**Designing a Minibinder Against an ArsR-Type Domain: A Worked Example**

The target was the HTH arsR-type domain-containing protein from Frigoribacterium, a member of a family best known for DNA-binding transcriptional regulators. The sequence used may be a single domain of it.

Target sequence: MSPFVVLSDPVRHEIVELLCRGAASSGDIATMIHDSTGKGWSSVSHHLGVLRESGFTLVLEDGPTRYHFLADAWLDLVDQAVDEWRDVWSEGGADRELGWVVPVHRLRVRRGVVTEPEPSATSAPLRSARPGAGRLNLSERGIGRSPWARDADGGGGFE

The binder was a 67-residue minibinder built mainly of helices.

Starting design: MDLDLTSQEKQIFRFFVSRIREYVEEGEFESADKLLSKARDFMRERGKDEESVEKYESEIIKEVLKQ

The two are predicted to dock like this:
């Protein structure tokens, strides 16, 4: 999914704005979005999934609670999409300098006037980004002692 | 404490400290240990060597016990 499509949705835009300030749980995000838009849990959960799968966010689980974070490189996804369009623009430069007119044979042709092309940009595949962070492995510490297993006063038993 | 962390690694460090501190204060030591394990896994998934992973974990423990 294009970064432009990801950010064009009002709910996802609001979620990203929230997460610019820090992490939030799925439950807190759902509450805030419901309060501001009336959208239900199912809708918010779908949008959180889109953000994660598009590489905009990562998720850390703490028991049953999922915390969402903006990925470090989330703006780089947008920058890469812009750069891909800069390449498309550059590749067409010679044709534009020659006055080439796109031969659109349909609906929007105005006779004797340069046709405004349909937005073909929606067909351009800009999604080469990897999915965001998956679930972390739930491995126990292989190290042995818990640092918290000491006495309440810490009488040297935890070394 | 400078492991030359990225901005996100620092944000997530503070997240782990905050959540683990709450568990330790509540006496939920198994949950605190599970989150420490997740902090190690997070750094491994970012390609850090084991020395860096252990430093990240030890700094979390230090901050939790500090306050």
């Amino acid at each position: 999914m294009s970064p432009f499509v990801v950010l064009s949705d009002p709910v996802r835009h609001e979620i990203v704005e929230l997460l610019c300030r820090g992490a939030a749980s799925s439950g807190d995000i759902a509450t805030m979005i419901h309060d501001s838009t009336g959208k239900g849990w199912s809708s918010v959960s779908h949008h959180l999934g889109v953000l994660r799968e598009s590489g905009f966010t990562l998720v850390l689980e703490d028991g049953p609670t999922r915390y969402h974070f903006l990925a470090d490189a989330w703006l780089d996804l947008v920058d890469q999409a812009v750069d891909e369009w800069r390449d498309v623009w550059s590749e067409g430069g010679a044709d534009r300098e020659l006055g080439w007119v796109v031969p659109v044979h349909r609906l929007r042709v105005r006779r004797g006037v340069v046709t405004e092309p349909e937005p073909s940009a929606t067909s351009a595949p800009l999604r080469s980004a990897r999915p965001g962070a998956g679930r972390l492995n739930l491995s126990e510490r292989g190290i042995g002692r818990s640092p918290w297993a000491r006495d309440a006063d810490g009488g040297g038993g935890f070394e | 404490m400078d492991l030359d962390l990225t901005s996100q690694e620092k944000q997530i460090f503070r997240f782990f400290v905050s959540r683990i501190r709450e568990y330790v204060e509540e006496g939920e030591f198994e949950s605190a240990d599970k989150l420490l394990s997740k902090a190690r896994d997070f750094m491994r998934e970012r390609g850090k060597d084991e020395e860096s992973v252990e430093k990240y974990e030890s700094e979390i423990i230090k901050e939790v016990l500090k306050q």

The site posed a mixed chemical problem. Target strands offered greasy side chains (Leu58, Leu60, Phe69) interleaved with acids (Glu61, Asp62, Asp72), so a binder had to cover the first without stranding the second. In the starting design, binder Ile12, Phe15 and Phe16 lay against the greasy strands, while Arg19 and Arg46 formed salt bridges with target Asp62 and Asp72. Nothing here was measured in a laboratory: structures and outcomes alike were computed by a structure prediction model. Each design below was built on the incumbent, the best design up to that point.

1. The first design carried the substitutions Ile12Lys and Lys38Gln. Together they appeared to impair predicted binding to the target, by a large margin, and the incumbent stayed. Ile12, on the first helix, had packed against target Leu58, Leu60 and Phe69; Lys38, on the second, had rested on Glu61. The model found no reliable placement for the variant, so its new contacts cannot be read. A charged lysine among greasy side chains is a likely contributor.

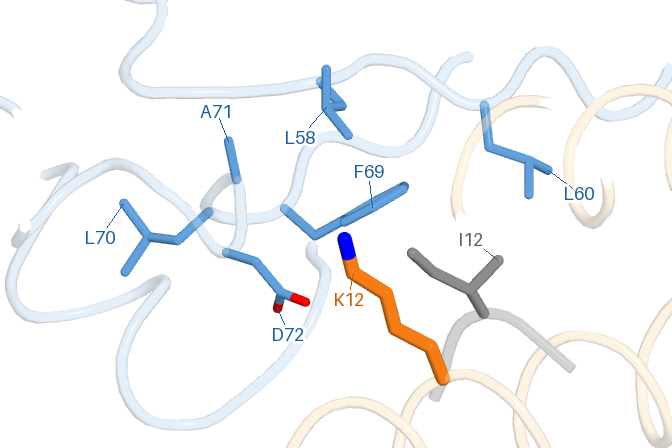
Close-up of Ile12Lys, with the old side chain in gray, the new one in orange, and target residues including Leu58, Leu60 and Phe69 in blue. These views use one predicted model apiece and draw its polar contacts as dashes; the text counts only contacts that most of the models share.

2. The next design combined Phe15Leu, Phe29Leu and Leu36Ile. The variant's predicted binding fell far below the incumbent's, and it was set aside. Phe15 had covered target Leu60, Tyr67 and Phe69, whereas Phe29 and Leu36 had no lasting contact with the target. All three replacements were still hydrophobic, and the interface could not be modelled with confidence, so the contacts do not explain the size of the loss.

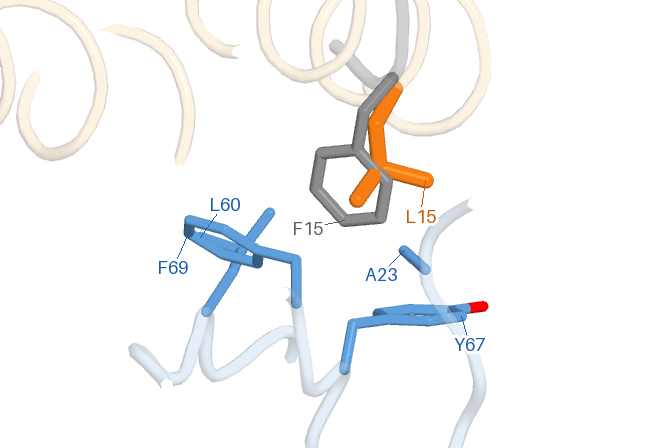
Close-up of Phe15Leu beside target Ala23, Leu60, Tyr67 and Phe69.

3. Here the substitutions were Ser7Glu, Gln8Asn, Phe15Tyr and Arg46Asn. Predicted affinity was greatly decreased relative to the incumbent, which was kept. Ser7 had only grazed target Asp72. Gln8 had hydrogen-bonded to it through both side chain and backbone, and Arg46 had paired with it in a salt bridge. No dependable new arrangement emerged. Glu7 would have brought a negative charge towards an acidic residue, which may have contributed.

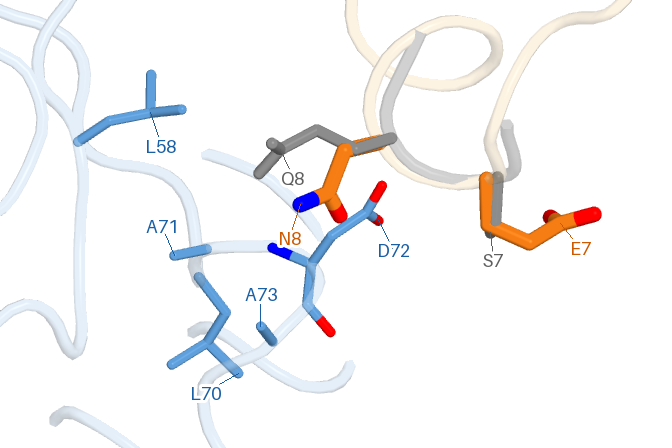
Close-up of Gln8Asn and Ser7Glu, laid onto the earlier design's pose, near target Leu70, Ala71 and Asp72.

4. This design paired Ser7Arg with Phe15Ile. The pair appeared to impair predicted binding severely, and the incumbent remained. Arg7 carried a charge opposite to that of nearby target Asp72, and Ile15 kept a greasy side chain where Phe15 had met Leu60, Tyr67 and Phe69. Neither change looks harmful on chemistry alone, and without a trustworthy pose the result stays unexplained.

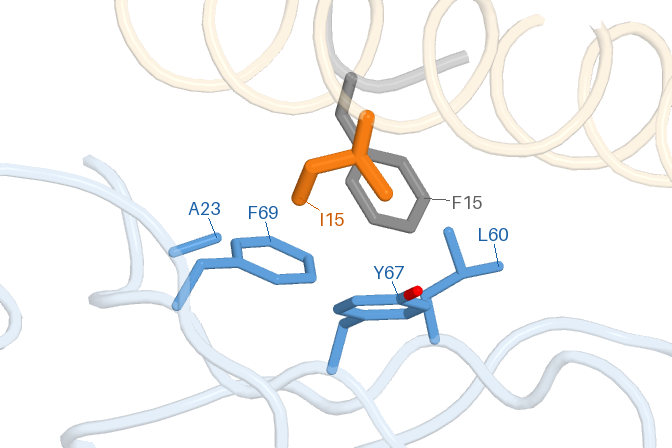
Close-up of Phe15Ile beside target Ala23, Leu60, Tyr67 and Phe69.

5. Four substitutions came together: Gln11Ser, Asp33Tyr, Lys38Arg and Asp41Tyr. The variant's predicted binding underperformed the incumbent's, plainly though not drastically, and it was not carried forward. Gln11 had packed on target Phe69 and Lys38 on Glu61; Asp33 and Asp41 had made no steady contact. The new interface was not resolved with confidence. The smaller Ser11 probably covered less of Phe69, but its share of the loss cannot be separated out.

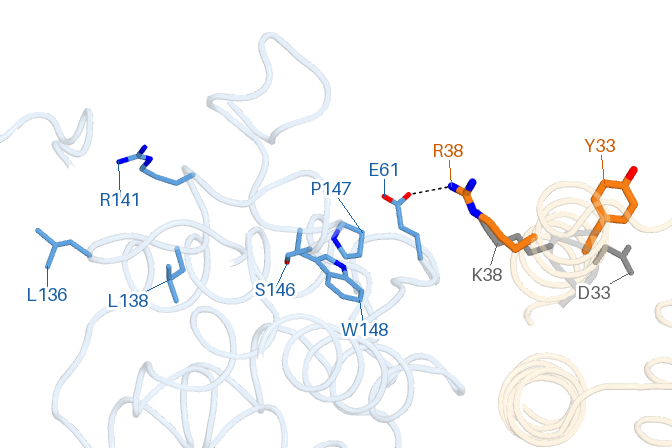
Close-up of Lys38Arg and Asp33Tyr near target Glu61, Arg141 and Trp148.

6. The substitutions were Ser7Arg, Tyr23Lys, Val24Trp and Arg46Lys. Predicted affinity roughly matched the incumbent's, which was retained. Tyr23 had hydrogen-bonded to target Asp62 and packed on it; Lys23 formed a salt bridge there instead, an exchange that opposite charges probably made tolerable. Lys46 lost the link to Asp72, as did Thr6, while Arg7 grazed that residue much as Ser7 had. Trp24 found no steady partner, and the whole pose shifted.

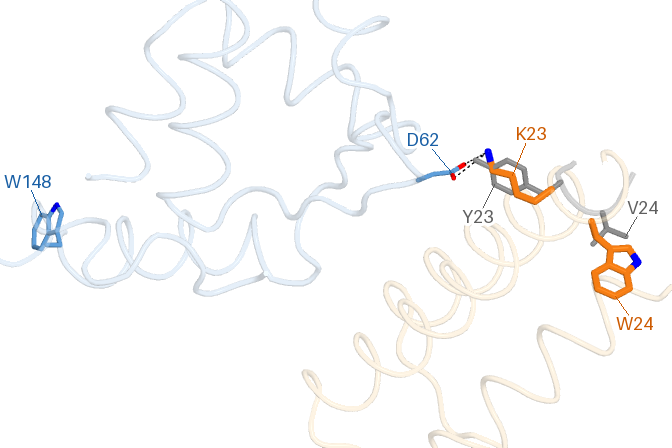
Close-up of Tyr23Lys and Val24Trp near target Asp62 and Trp148.

7. This design brought Ser7Arg, Gln8Ala, Phe16Leu and Ser52Thr. The set appeared to improve predicted binding to the target, and the variant became the new incumbent. Ala8 gave up its side chain's hydrogen bonds but kept the backbone one to Asp72, and Arg7 gained a backbone bond to the same residue. Leu16 still covered Leu60, Phe42 reached Leu58, and Lys38 formed a salt bridge with Glu61. Ile12 withdrew from Leu58 and Leu60. The added contacts may explain the gain, though no single substitution can claim it.

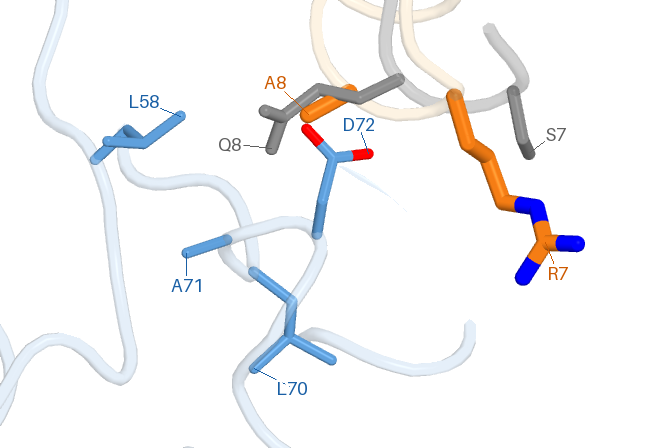
Close-up of Gln8Ala and Ser7Arg near target Leu70, Ala71 and Asp72.

8. Leu16Met, Lys38Asn and Phe42Tyr followed. The variant's predicted binding trailed the incumbent's by a wide margin, so the incumbent stood. Leu16 had packed on target Leu60, Lys38 had paired with Glu61, and Phe42 had lain on Leu58. The model gave no firm picture of the replacements. Tyrosine's polar hydroxyl may have suited the greasy surroundings of position 42 poorly.

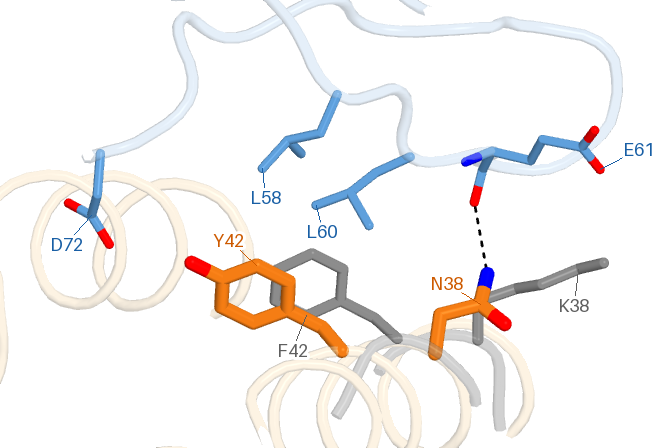
Close-up of Phe42Tyr and Lys38Asn near target Leu58, Leu60 and Glu61.

9. The substitutions were Tyr23His, Lys38Ser and Arg46Gln. Predicted affinity increased relative to the incumbent, and this design replaced it. His23 preserved both the hydrogen bond and the packing on target Asp62. Ser38 lost the salt bridge with Glu61, Gln46 exchanged its own with Asp72 for a marginal touch on Leu58, and binder Glu9 now sat near the like-charged Asp72. On contacts alone a loss might have been expected; they do not account for the improvement.

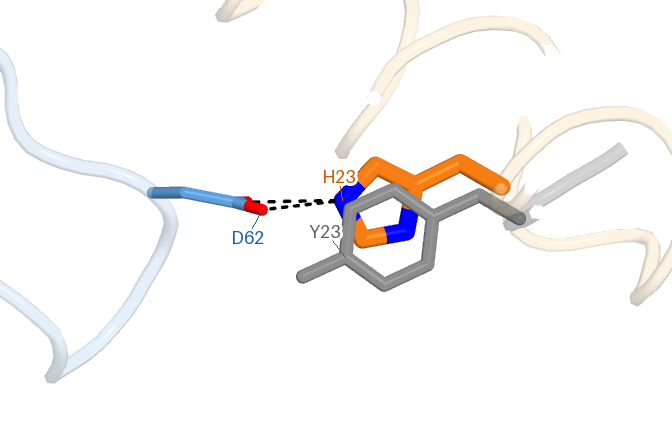
Close-up of Tyr23His beside target Asp62.

10. This design held Ile12Ala, Phe15Ile and Phe29Tyr. Together they appeared to improve predicted binding, and the variant was carried forward. Ala12 kept only the Phe69 contact, while Ile15 retained those of Phe15 and added Ala23. Arg19 gained a hydrogen bond to target Tyr67. Tyr29, where phenylalanine had found no steady partner, packed on Trp148, and this new pairing of aromatic rings plausibly helped.

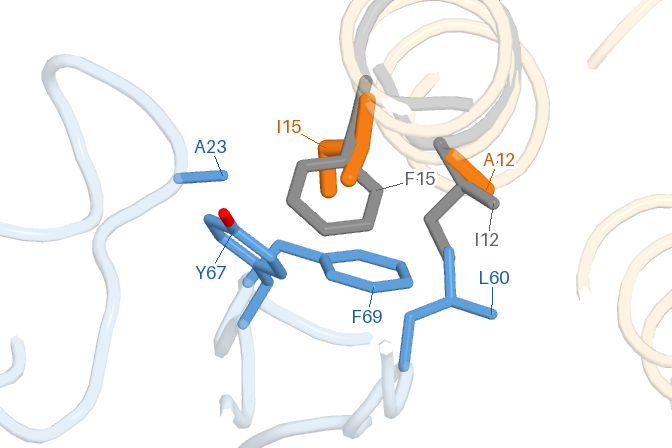
Close-up of Phe15Ile and Ile12Ala, with the old binder laid onto the new pose, near target Ala23, Leu60, Tyr67 and Phe69.

11. Ala12Val, Arg19Trp and Leu36Trp were introduced next. The variant's predicted binding fell far short of the incumbent's, and it was dropped. Ala12 had packed on target Phe69 and Leu36 on Trp148, while Arg19 had joined a salt bridge with Asp62 to its contacts with Tyr67. The new side chains could not be placed reliably. Trp19 has no positive charge to offer Asp62, a probable part of the loss.

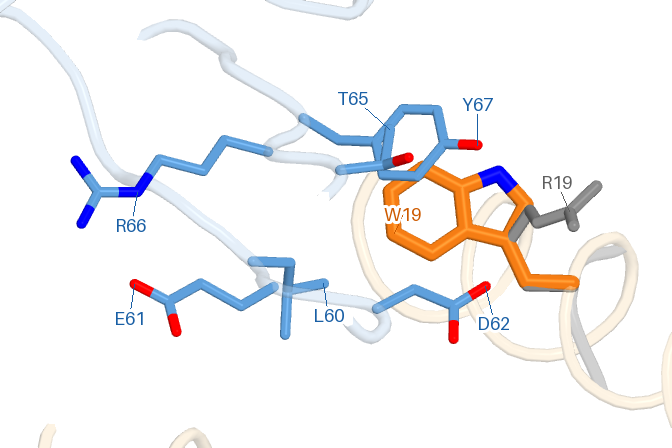
Close-up of Arg19Trp, laid onto the earlier design's pose, near target Glu61, Asp62 and Tyr67.

12. The substitutions were Ala8Tyr, Ile15Val, Val24Met and Tyr29Val. Predicted affinity dropped steeply relative to the incumbent, which was kept. Ala8 had touched target Phe69 and held Asp72 through its backbone; Ile15 had covered Ala23, Leu60, Tyr67 and Phe69; Val24 and Tyr29 had both packed on Trp148. The variant's pose was too uncertain to interpret. Val29 removed an aromatic ring from beside Trp148, which may have mattered.

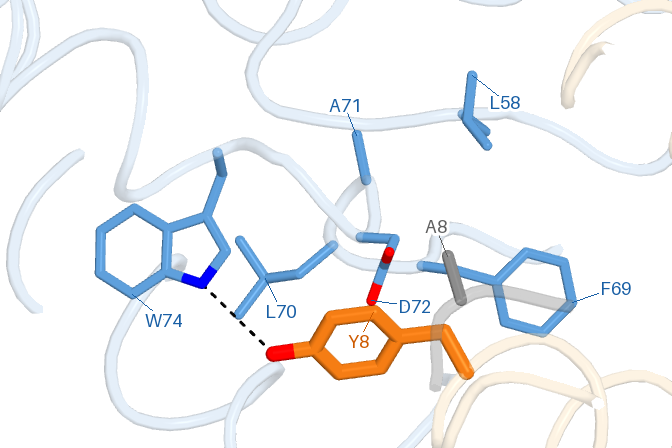
Close-up of Ala8Tyr near target Leu58, Phe69 and Asp72.

13. Ala8Met, Gln11Glu, Ala12Val and Leu16Phe formed the next set. They appeared to impair predicted binding to a plain degree, and the incumbent stayed. Met8 spread over target Leu58, Phe69, Ala71 and Asp72, and Glu11 hydrogen-bonded to the backbone of Ala23 but left Phe69. Val12 and Phe16 kept their predecessors' contacts, and Asp33 gained a salt bridge with Arg141. Against this, Ile15 lost Phe69, Phe42 lost Leu58, and Arg7 lost its backbone bond to Asp72. Those losses may have outweighed the gains.

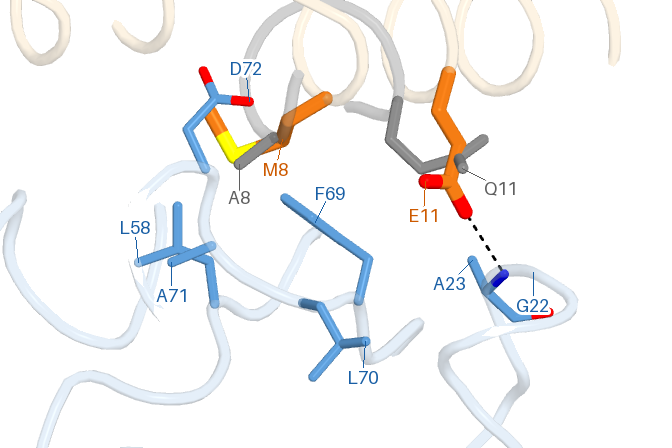
Close-up of Ala8Met and Gln11Glu near target Ala23, Phe69 and Asp72.

14. This design carried Glu9Gln and His23Tyr. The variant's predicted binding outperformed the incumbent's, and it took over that role. Tyr23 restored the starting residue and made the same kinds of contact with target Asp62 as His23 had. Gln9 lightly touched Asp72, where removing a negative charge may have helped. The pose also shifted: Ser38 hydrogen-bonded to the backbone of Glu61 and Phe42 spread onto Val59 and Leu60, while Ile15 left Ala23 and Leu60. The two substitutions' effects cannot be separated.

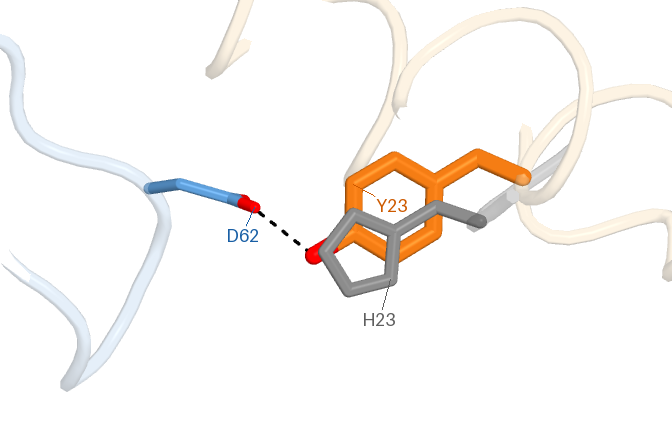
Close-up of His23Tyr beside target Asp62.

15. Ser37Ala and Lys66Ser were tried together. Predicted affinity was about the same as the incumbent's, so the variant was not carried forward. Neither original residue had a steady contact with the target. Ala37 only grazed Arg135, and Ser66 met nothing. Although the pose moved somewhat, substitutions so far from the main contacts would be expected to matter little.

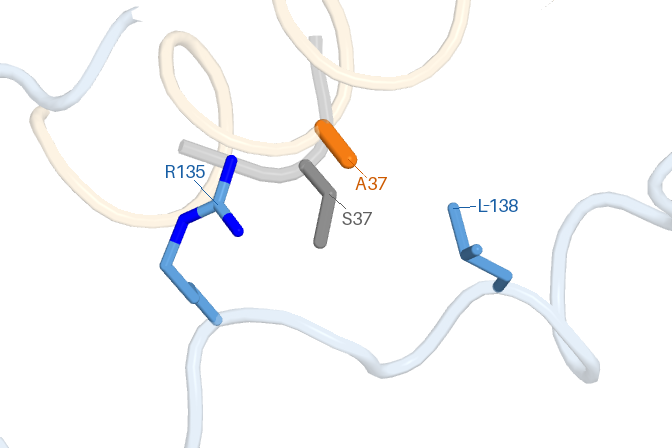
Close-up of Ser37Ala near target Arg135 and Leu138.

16. The substitutions were Arg14Gly, Ala39Gly and Asp49Ser. Together they appeared to impair predicted binding heavily, and the incumbent was retained. None of the three original residues had more than a glancing contact with the target, and that did not change. Elsewhere, binder Glu57 lost its salt bridge with Arg141, and Leu65 lost its packing on Trp148. Glycine tends to destabilize helices, and two had been placed in them, so the damage may have come through the binder's own fold.

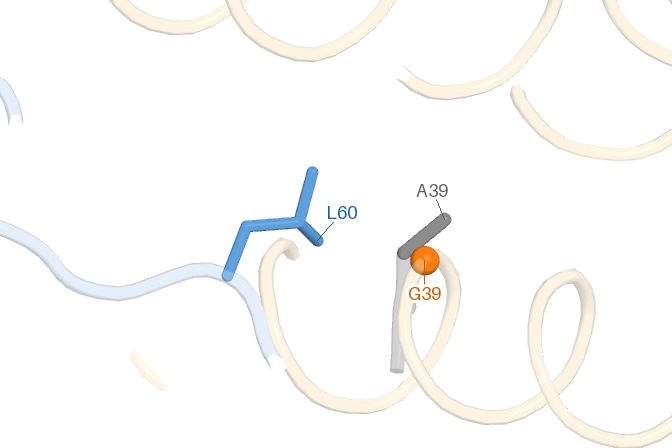
Close-up of Ala39Gly beside target Leu60.

The best design overall was the one that introduced Glu9Gln and His23Tyr. It was predicted to be far better than the starting design.

Final design: MDLDLTRAQKQAFRILVSRIREYVEEGEYESADKLLSSARDFMREQGKDEETVEKYESEIIKEVLKQ

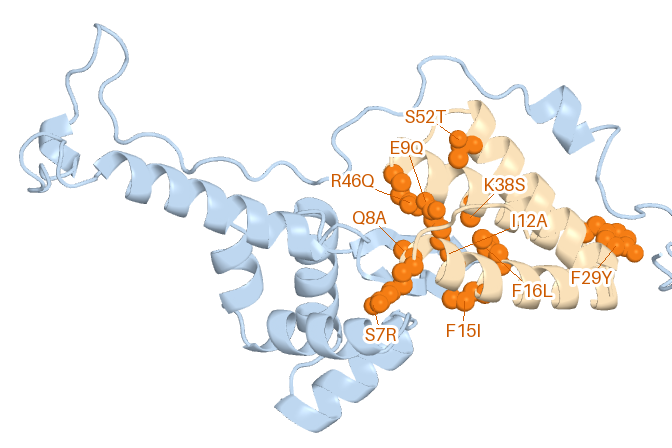
The whole final complex, with the target in pale blue, the binder in pale orange, and the side chains that differ from the start as orange spheres.

The predictions favored a binder that matched each patch of this target in kind. Against the greasy strands, Phe42 covered Leu58, Val59, Leu60 and Phe69, while Ala12, Ile15 and Leu16 filled in around it. Lysine at 12 and tyrosine at 42 both accompanied large losses. Ile15 appeared in both a failing and an improving combination, so its value seemed to depend on its neighbors. Around Trp148, the predictions favored a hydrophobic cluster that included Ile20, Val24, Leu36 and Leu65, with an aromatic Tyr29.

At Asp62, Arg19 supplied a positive charge, and position 23 accepted tyrosine, histidine or lysine, all able to engage the acid. Near Asp72, backbone bonds from Arg7 and Ala8 served in the final design, and added negative charge looked unwise. Salt bridges at 38 and 46 proved dispensable in combination, since Ser38 and Gln46 belonged to the best design. Glu45 and Glu57 paired with target Arg52 and Arg141, but neither was varied, so their importance remains untested. Glycine within the helices is best avoided. Because nearly every substitution was tried in company, these preferences are guides to the next design rather than settled rules.